Tuning a nanobody against CsgE

The starting design is a nanobody of 118 residues that lies across a helical face of its target and reaches a neighbouring loop with CDR3. The target is curli production assembly/transport component CsgE from a Deltaproteobacteria bacterium. Every structure and binding effect here is computed, and none has been measured.

Target sequence: MKLLGFFLGIFVSLNCLPQELSRLLLDQTKTRLGREFYETFSSLWEFPPGSEFNITVSELTDPRTGTQIYIYVDDTLVYGTLLRPRGEELGEKAEEAIERVLRYLLLKQEEEKALGHTFL

Starting nanobody: QVQLVESGGGLVQAGGSLRLSCVVSGSTSRIYLVGWYRQAPGKQRELVAAIFSRGEEVYVDSVKGRFTISKDNAKKTVYLQMNSLKPEDTADYFCNLFMFGRRVEEVWGQGTQVTVSS

This is the structural model for those sequences.
Amino acid sequence: MKLLGFFLGIFVSLNCLPQELSRLLLDQTKTRLGREFYETFSSLWEFPPGSEFNITVSELTDPRTGTQIYIYVDDTLVYGTLLRPRGEELGEKAEEAIERVLRYLLLKQEEEKALGHTFL
Amino acid sequence: QVQLVESGGGLVQAGGSLRLSCVVSGSTSRIYLVGWYRQAPGKQRELVAAIFSRGEEVYVDSVKGRFTISKDNAKKTVYLQMNSLKPEDTADYFCNLFMFGRRVEEVWGQGTQVTVSS
């Protein structure tokens, strides 16, 4: 994948290691609240045996809306939410995120079977 | 410890109906999803239908319109109503679930046989 900017390209290229690497849970959160969400999600999530995908927890900060969390399975967005400032719902939101990841995996497996292709 | 017990399988004529039940027993926390899978002789286990904790239902194309998944939270039971059965539906049917424990856990039942005669 081409990267924007030469300097970021070097570091991002290392983070985009060969497709052989899988079962990585990547923390791209920026704030204390976002990191707390990541820790909660990480404590609940376990990759199924033989998994060939990665999960990324990312954060977008918006002065008007606050901390937004996005969950990707590889490059596909599967969940997004807005965290409340006190973080009183982190457990529920982490469980929601897990459910959306599981939903995506279930549907992706059916799509791969119907197409007869091996993805990831 | 959580256990899944399937029931309702048996021998049925083509065009007939069966209702499978999957009873979840034991100490459980929140369940994320319950699925029905089947495995025909010589084939890999395949998804049939799934129901999520929030009520969303998913069906594979081969059963859509003929099978209905449902749940009864009070009885901790998930049902698969199978109508217009075909010989191609002959398989071992398994339920599984994903639930919150210390971590996400996947649990499988032992299965129930469905045989559809022509």

Numbering runs sequentially along each chain rather than by an antibody scheme. In CDR1, binder Arg30 forms a salt bridge with target Glu95, while binder Tyr32 and Leu33 cover target Leu102. In CDR2, binder Phe52 and Glu56 meet target Arg103, and binder Ser53 and Arg54 engage target Glu99 and Glu96, respectively. CDR3 touches target Leu102 and the stretch around target Leu44.

Each candidate carries mutations in the binder and is compared with the parent sequence, the best design up to that point.

1. Does F52K+F98W make this nanobody a better binder? No, it is predicted to be a worse one. In the parent, binder Phe52 rests against target Arg103 and binder Phe98 against target Leu102, whereas the candidate has no reliable placement. Lysine may be repelled by the arginine, or tryptophan may be too bulky, but the pair cannot be separated. The starting design remains the parent.

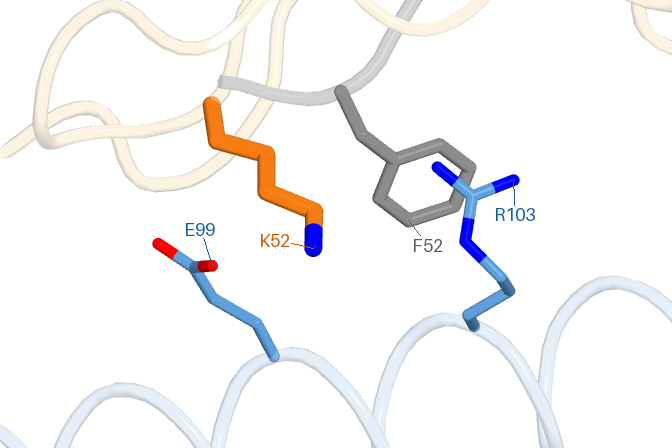
F52K beside target Glu99 and Arg103, with the old side chain grey, the new one orange and target residues blue. Throughout, dashed lines are the polar contacts of just the one model drawn; only those that persist from model to model count as bonds in the text.

2. Would F100Y+V104I likely compromise the binder's hold on the target? Unlikely; the predicted hold stays about the same. Binder Tyr100 touches target Leu44 as phenylalanine did. Binder Ile104 moves against target Trp45, giving up valine's backbone hydrogen bond with target Leu44 and its contact with target Ile98. Binder Glu56 gains a salt bridge to target Arg100. Gains and losses may cancel, and the pair is not kept.

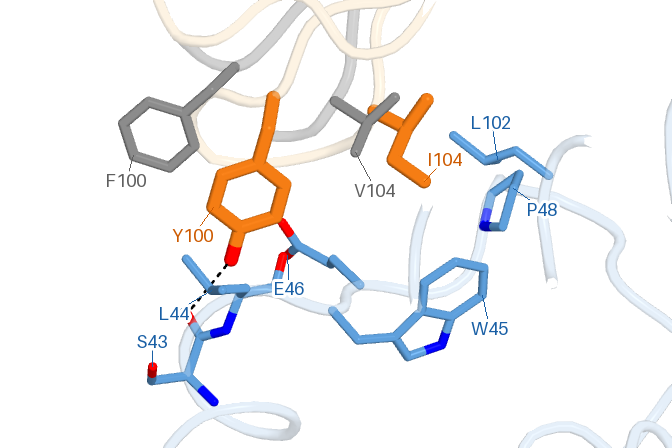
F100Y+V104I near target Leu44, Trp45 and Glu46, with the old binder laid onto the new pose.

3. What happens to binding if we go with R103H? Very little, according to the prediction. Binder Arg103 hydrogen-bonds to the backbone of target Ser42 and Trp45 and lies against target Leu44 and Glu46. Histidine keeps only the Glu46 contact, which suggests that the arginine's bonds contribute little. The parent is unchanged.

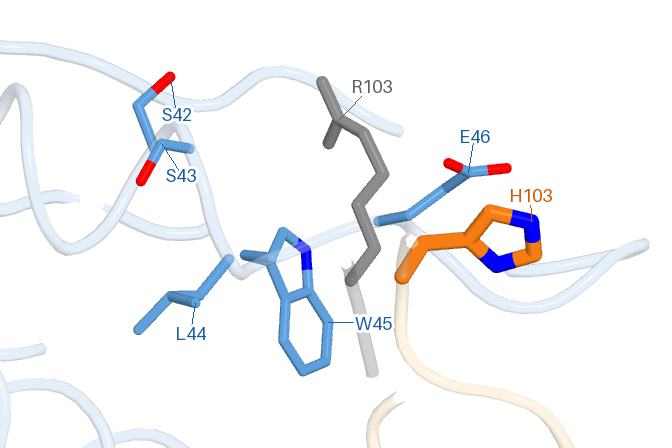
R103H beside the target stretch from Ser42 to Glu46.

4. Would the L33Y variant hurt the binder's grip? No, it is predicted to improve it greatly. Binder Leu33 touches target Leu102, while the longer tyrosine reaches target Leu106, one helical turn along. Binder Phe52 picks up Leu102, binder Tyr32 gains a hydrogen bond to target Glu95, and binder Arg54 gains a backbone hydrogen bond to target Glu99. Binder Arg103 loses touch with target Glu46. The ring seems to seat CDR1 and CDR2 better along the helix, and this candidate becomes the parent sequence.

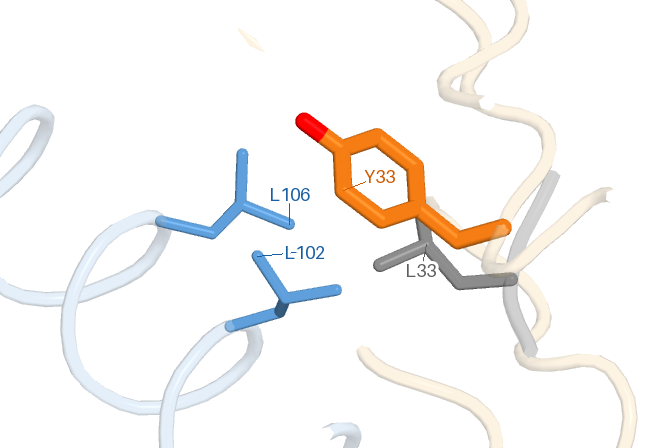
L33Y with target Leu102 and Leu106.

5. Does F100R+R102G favour binding or disfavour it? Neither, the prediction suggests. Binder Phe100 lies against target Leu44, Trp45 and Glu46. Arginine keeps the Leu44 contact, hydrogen-bonds to that residue's backbone and forms a salt bridge with Glu46, so polar bonds may make up for the lost ring. Binder position 102 only grazes target Glu46 with either residue. The pair is not carried forward.

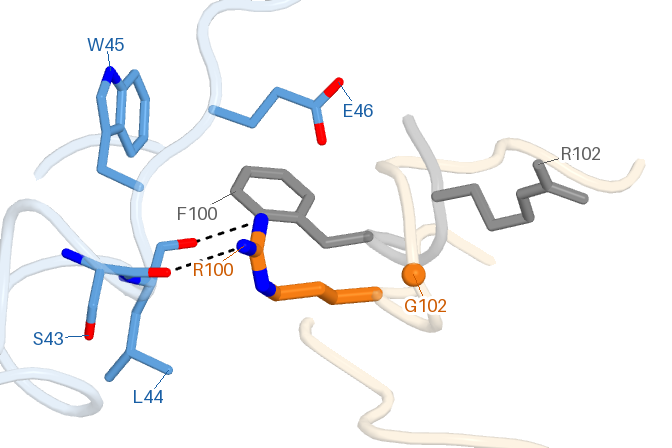
F100R+R102G near target Leu44, Trp45 and Glu46.

6. True or false: Y33F makes the nanobody a weaker binder. True, it is predicted to become much weaker. Without the hydroxyl, the ring sits against target Leu102 instead of Leu106. The hydrogen bonds from binder Tyr32 to target Glu95 and from binder Arg54 to target Glu99 disappear, as does binder Phe98's contact with target Pro48. The hydroxyl appears to matter, although it shows no hydrogen bond to the target that would explain why. Tyr33 stays.

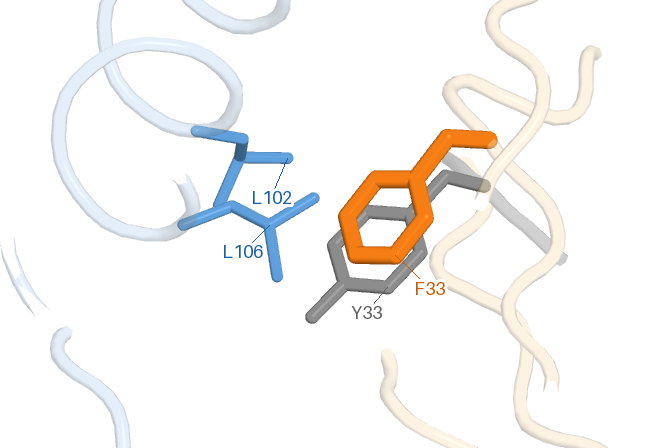
Y33F with target Leu102 and Leu106.

7. Does F52R+F98Y make this a better binder? No, a far worse one in the prediction. The parent's Phe52 spans target Glu99, Leu102 and Arg103, and its Phe98 touches target Pro48 and Leu102. The candidate finds no dependable pose and is dropped. As in candidate 1, a positive charge near target Arg103 comes with a larger ring at binder position 98, and either could be responsible.

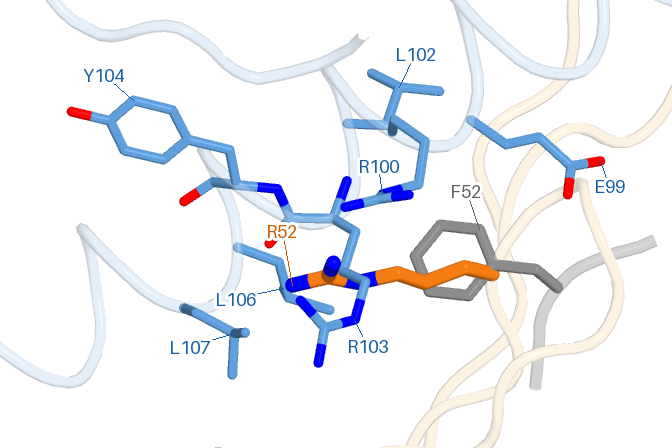
F52R near target Glu99, Leu102 and Arg103, with the variant laid onto the earlier pose.

8. Would F98L likely compromise the binder's hold? Unlikely; the hold is predicted to tighten. Leucine only brushes target Pro48 and Leu102, where phenylalanine made firmer contact. Binder Phe100 shifts from target Leu44 to Leu102, and binder Val104 loses a backbone hydrogen bond to target Glu46. The smaller residue may let CDR3 settle against the helix, though the contacts alone do not clearly explain the gain. The parent sequence now carries L33Y+F98L.

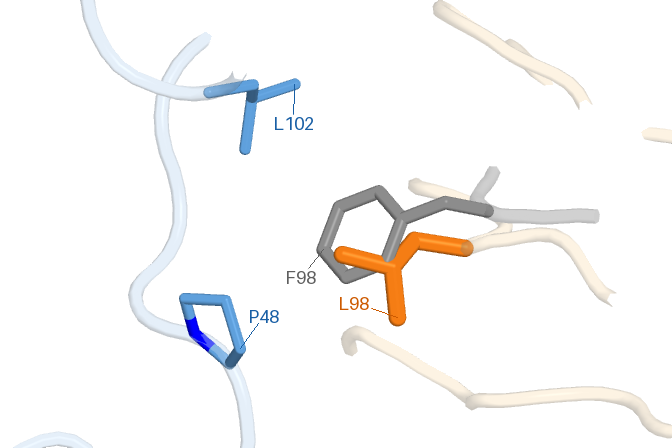
F98L with target Pro48 and Leu102.

9. What happens to binding if we go with E56N? It is predicted to weaken sharply. Binder Glu56 forms salt bridges with target Arg100 and Arg103, and with asparagine the nanobody can no longer be placed with confidence. A shorter, neutral amide cannot form those bridges, so the acid probably anchors CDR2. Glu56 stays.

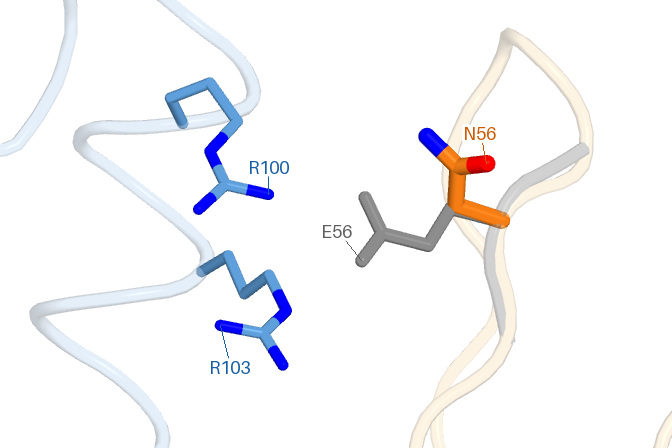
E56N near target Arg100 and Arg103, with the variant laid onto the earlier pose.

10. Would the R30L variant hurt the binder's grip? Yes, predicted binding falls steeply. Binder Arg30 leans on target Leu44 and pairs with target Glu95, whereas leucine scarcely reaches the glutamate. Binder Tyr32 also loses its packing against target Glu95 and Glu99, and binder Tyr33 leaves target Leu102. The salt bridge may hold much of CDR1 in place, and the parent keeps it.

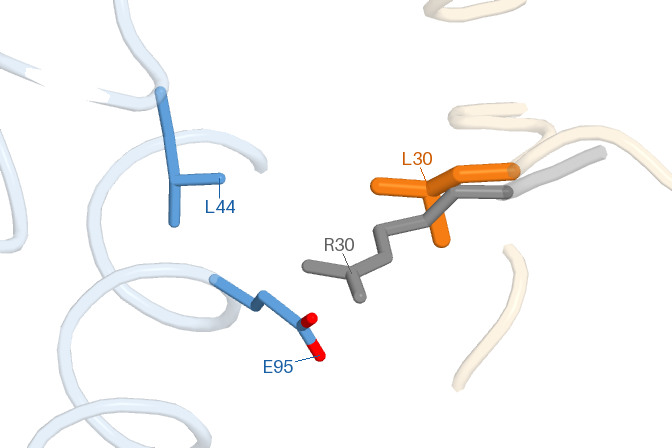
R30L with target Leu44 and Glu95.

11. Does Y33R+F52S favour binding or disfavour it? It strongly disfavours it in the prediction. Both of the parent's rings cover target Leu102 and Leu106, and binder Phe52 also reaches target Glu99 and Arg103. No convincing pose emerges for the candidate, which is discarded. A charged chain and a small polar one probably cover the leucines poorly, though their separate effects are unknown.

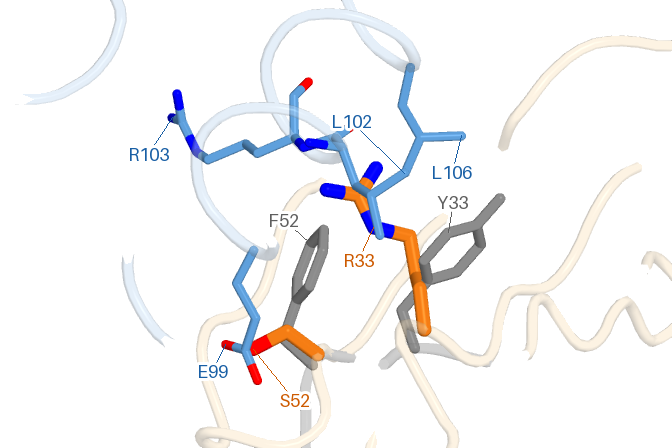
Y33R+F52S near target Leu102, Arg103 and Leu106, with the variant laid onto the earlier pose.

12. True or false: V104H makes the nanobody a weaker binder. True, and by a large predicted margin. Binder Val104 nestles against target Glu46, Pro48 and Pro49. Histidine keeps the prolines but loses Glu46. Binder Leu98 closes on target Leu102, while binder Tyr32 slips off target Glu99. A polar ring may fit this loop badly, and valine is retained.

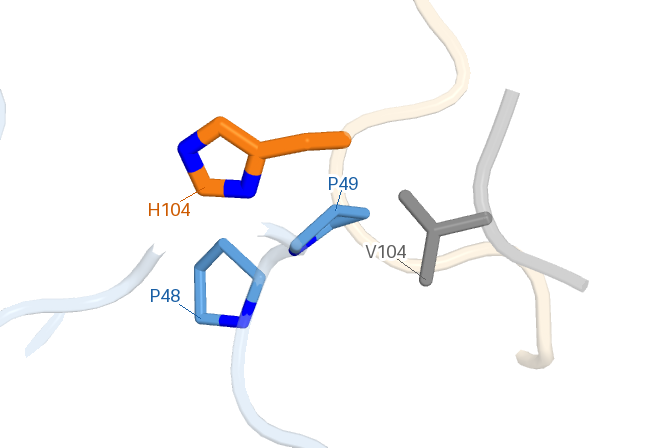
V104H beside target Pro48 and Pro49, with the old binder laid onto the new pose.

13. Does V104Q make this a better binder? No, it is predicted to be much worse. Glutamine makes only glancing contact with target Glu46 and Pro48 and loses Pro49. Binder Tyr32 trades its packing against target Glu95 and Glu99 for a hydrogen bond to the backbone of target Leu44. Target Leu102 gains binder Leu98 but loses binder Tyr33. Together with histidine, this suggests that larger polar side chains are unwelcome here. The parent stands.

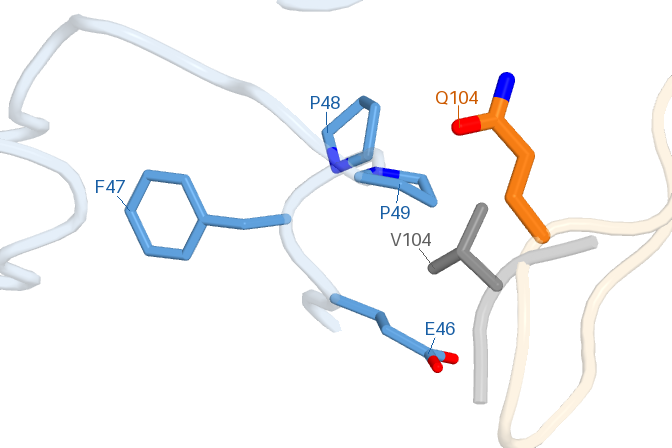
V104Q beside the target loop from Glu46 to Pro49.

14. Would R30Y likely compromise the binder's hold? Yes, the prediction is a severe loss. Tyrosine lies against target Glu95 but cannot replace arginine's salt bridge, and it misses target Leu44. Binder Tyr32 again abandons its packing against target Glu95 and Glu99 for the Leu44 backbone, and binder Phe100 moves from target Trp45 to Leu44. Since neither leucine nor tyrosine substitutes, charge is probably what counts. Arg30 stays.

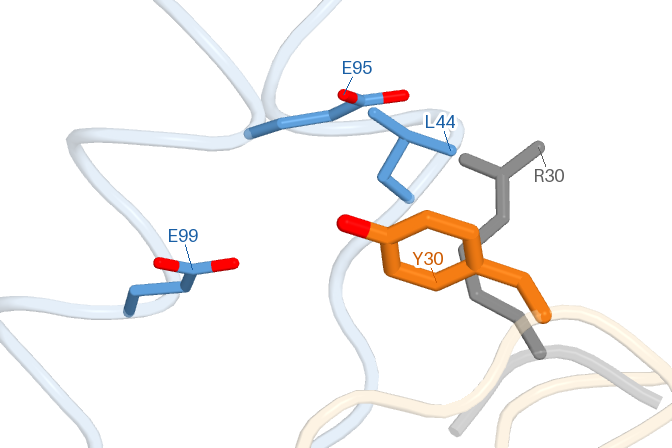
R30Y with target Leu44, Glu95 and Glu99.

15. What happens to binding if we go with S53D? Predicted binding gets far weaker. Binder Ser53 hydrogen-bonds to target Glu99, and with aspartate there is no trustworthy pose. Placing one carboxylate beside another likely turns attraction into repulsion. Serine is kept.

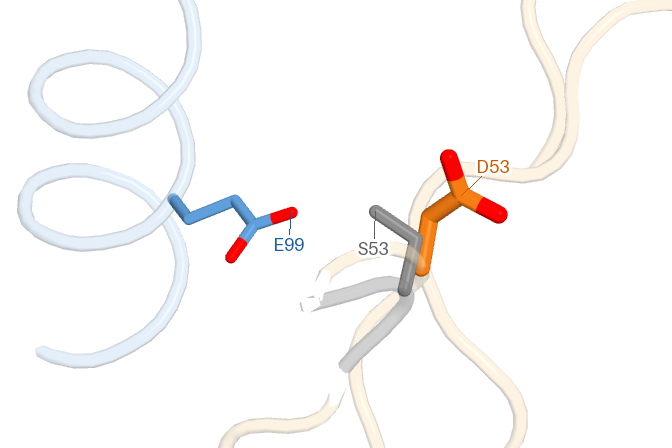
S53D near target Glu99, with the variant laid onto the earlier pose.

16. Would the F100L+R103N variant hurt the binder's grip? Yes, it is expected to weaken it greatly. Binder Phe100 bridges target Trp45, Glu46 and Leu102, whereas leucine just skims target Leu44 and Glu46. Binder Arg103 has no lasting contact in this parent, and asparagine hardly touches target Glu46. Binder Tyr32 and Tyr33 also lose packing along the helix. The missing ring is a plausible cause, but neither mutation is tested alone. The pair is rejected.

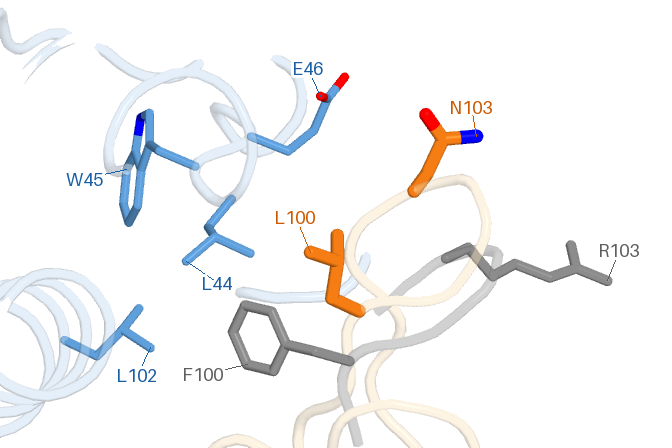
F100L+R103N with target Leu44, Trp45, Glu46 and Leu102.

17. Does R30G+Y33R favour binding or disfavour it? It is predicted to disfavour it. Glycine gives up binder Arg30's contacts with target Leu44 and Glu95. Binder Arg33 forms a salt bridge with Glu95 instead of covering target Leu102 and Leu106 as tyrosine did, and the nanobody adopts a different pose. The relocated bridge apparently does not repay what is lost, so the parent remains.

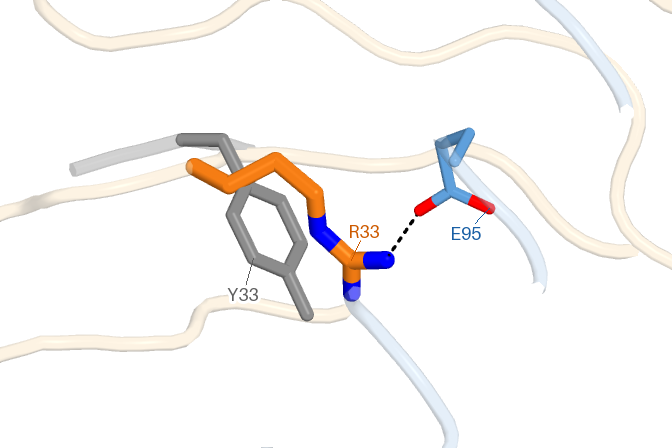
Y33R with target Glu95, with the old binder laid onto the new pose.

18. True or false: R103G+V104A makes the nanobody a weaker binder. False, it is predicted to become stronger. Binder Arg103 had no stable partner, but now binder Gly101, Gly103 and Ala104 all make backbone hydrogen bonds to target Glu46. Alanine keeps valine's contact with target Glu46 and Pro48, though not Pro49. Binder Leu98 settles against target Leu102, and binder Ser53 bonds to target Glu99 through its backbone instead of its side chain. Smaller residues may let the CDR3 backbone approach the glutamate, though the credit belongs to the pair. Both mutations are kept.

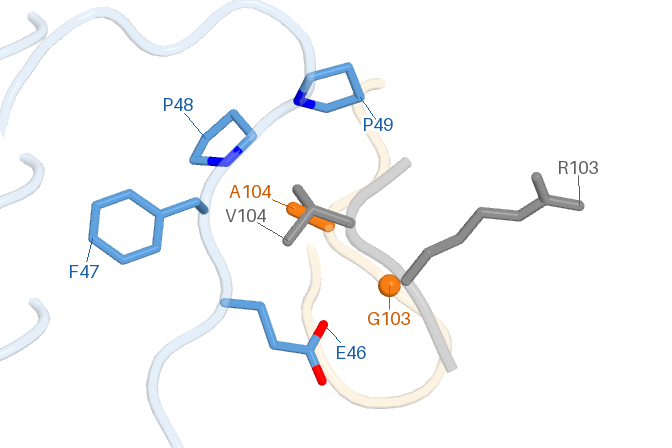
R103G+V104A beside the target loop from Glu46 to Pro49.

The best design overall carries L33Y+F98L+R103G+V104A. It is predicted to bind far better than the starting design, with a confidently modelled interface.

Final nanobody: QVQLVESGGGLVQAGGSLRLSCVVSGSTSRIYYVGWYRQAPGKQRELVAAIFSRGEEVYVDSVKGRFTISKDNAKKTVYLQMNSLKPEDTADYFCNLLMFGRGAEEVWGQGTQVTVSS

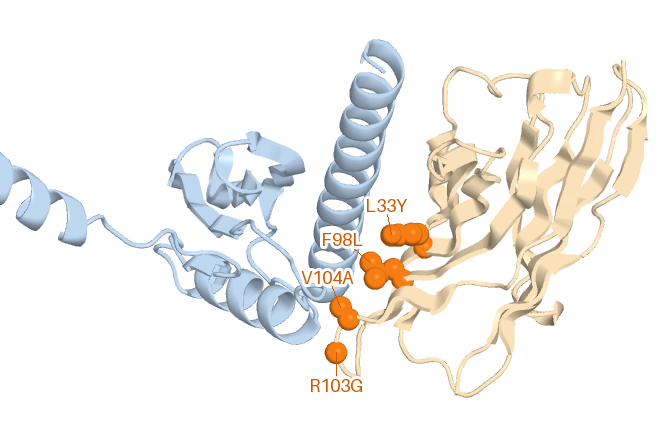
The final complex, with the target pale blue, the binder pale orange and side chains that differ from the start as orange spheres.

The predictions favour a binder that covers the target's hydrophobic Leu102 and Leu106 and matches the charges around them. Binder Tyr32, Tyr33, Phe52 and Phe100 supply the aromatic cover, with tyrosine strongly preferred to phenylalanine at 33 and leucine preferred to phenylalanine at 98. Target Glu95 wants a positive partner at binder position 30, target Glu99 a hydrogen-bond donor at 53, and target Arg103 an acid at 56. At the target loop around Glu46, the predictions favour glycine at binder position 103 together with alanine at 104, where the backbone does the bonding.

They argue against removing the charge from binder position 30 or 56, placing an acid at 53, or putting histidine or glutamine at 104. Charged or polar replacements for binder Phe52, and leucine for binder Phe100, also look unfavourable, though these appear only alongside other mutations.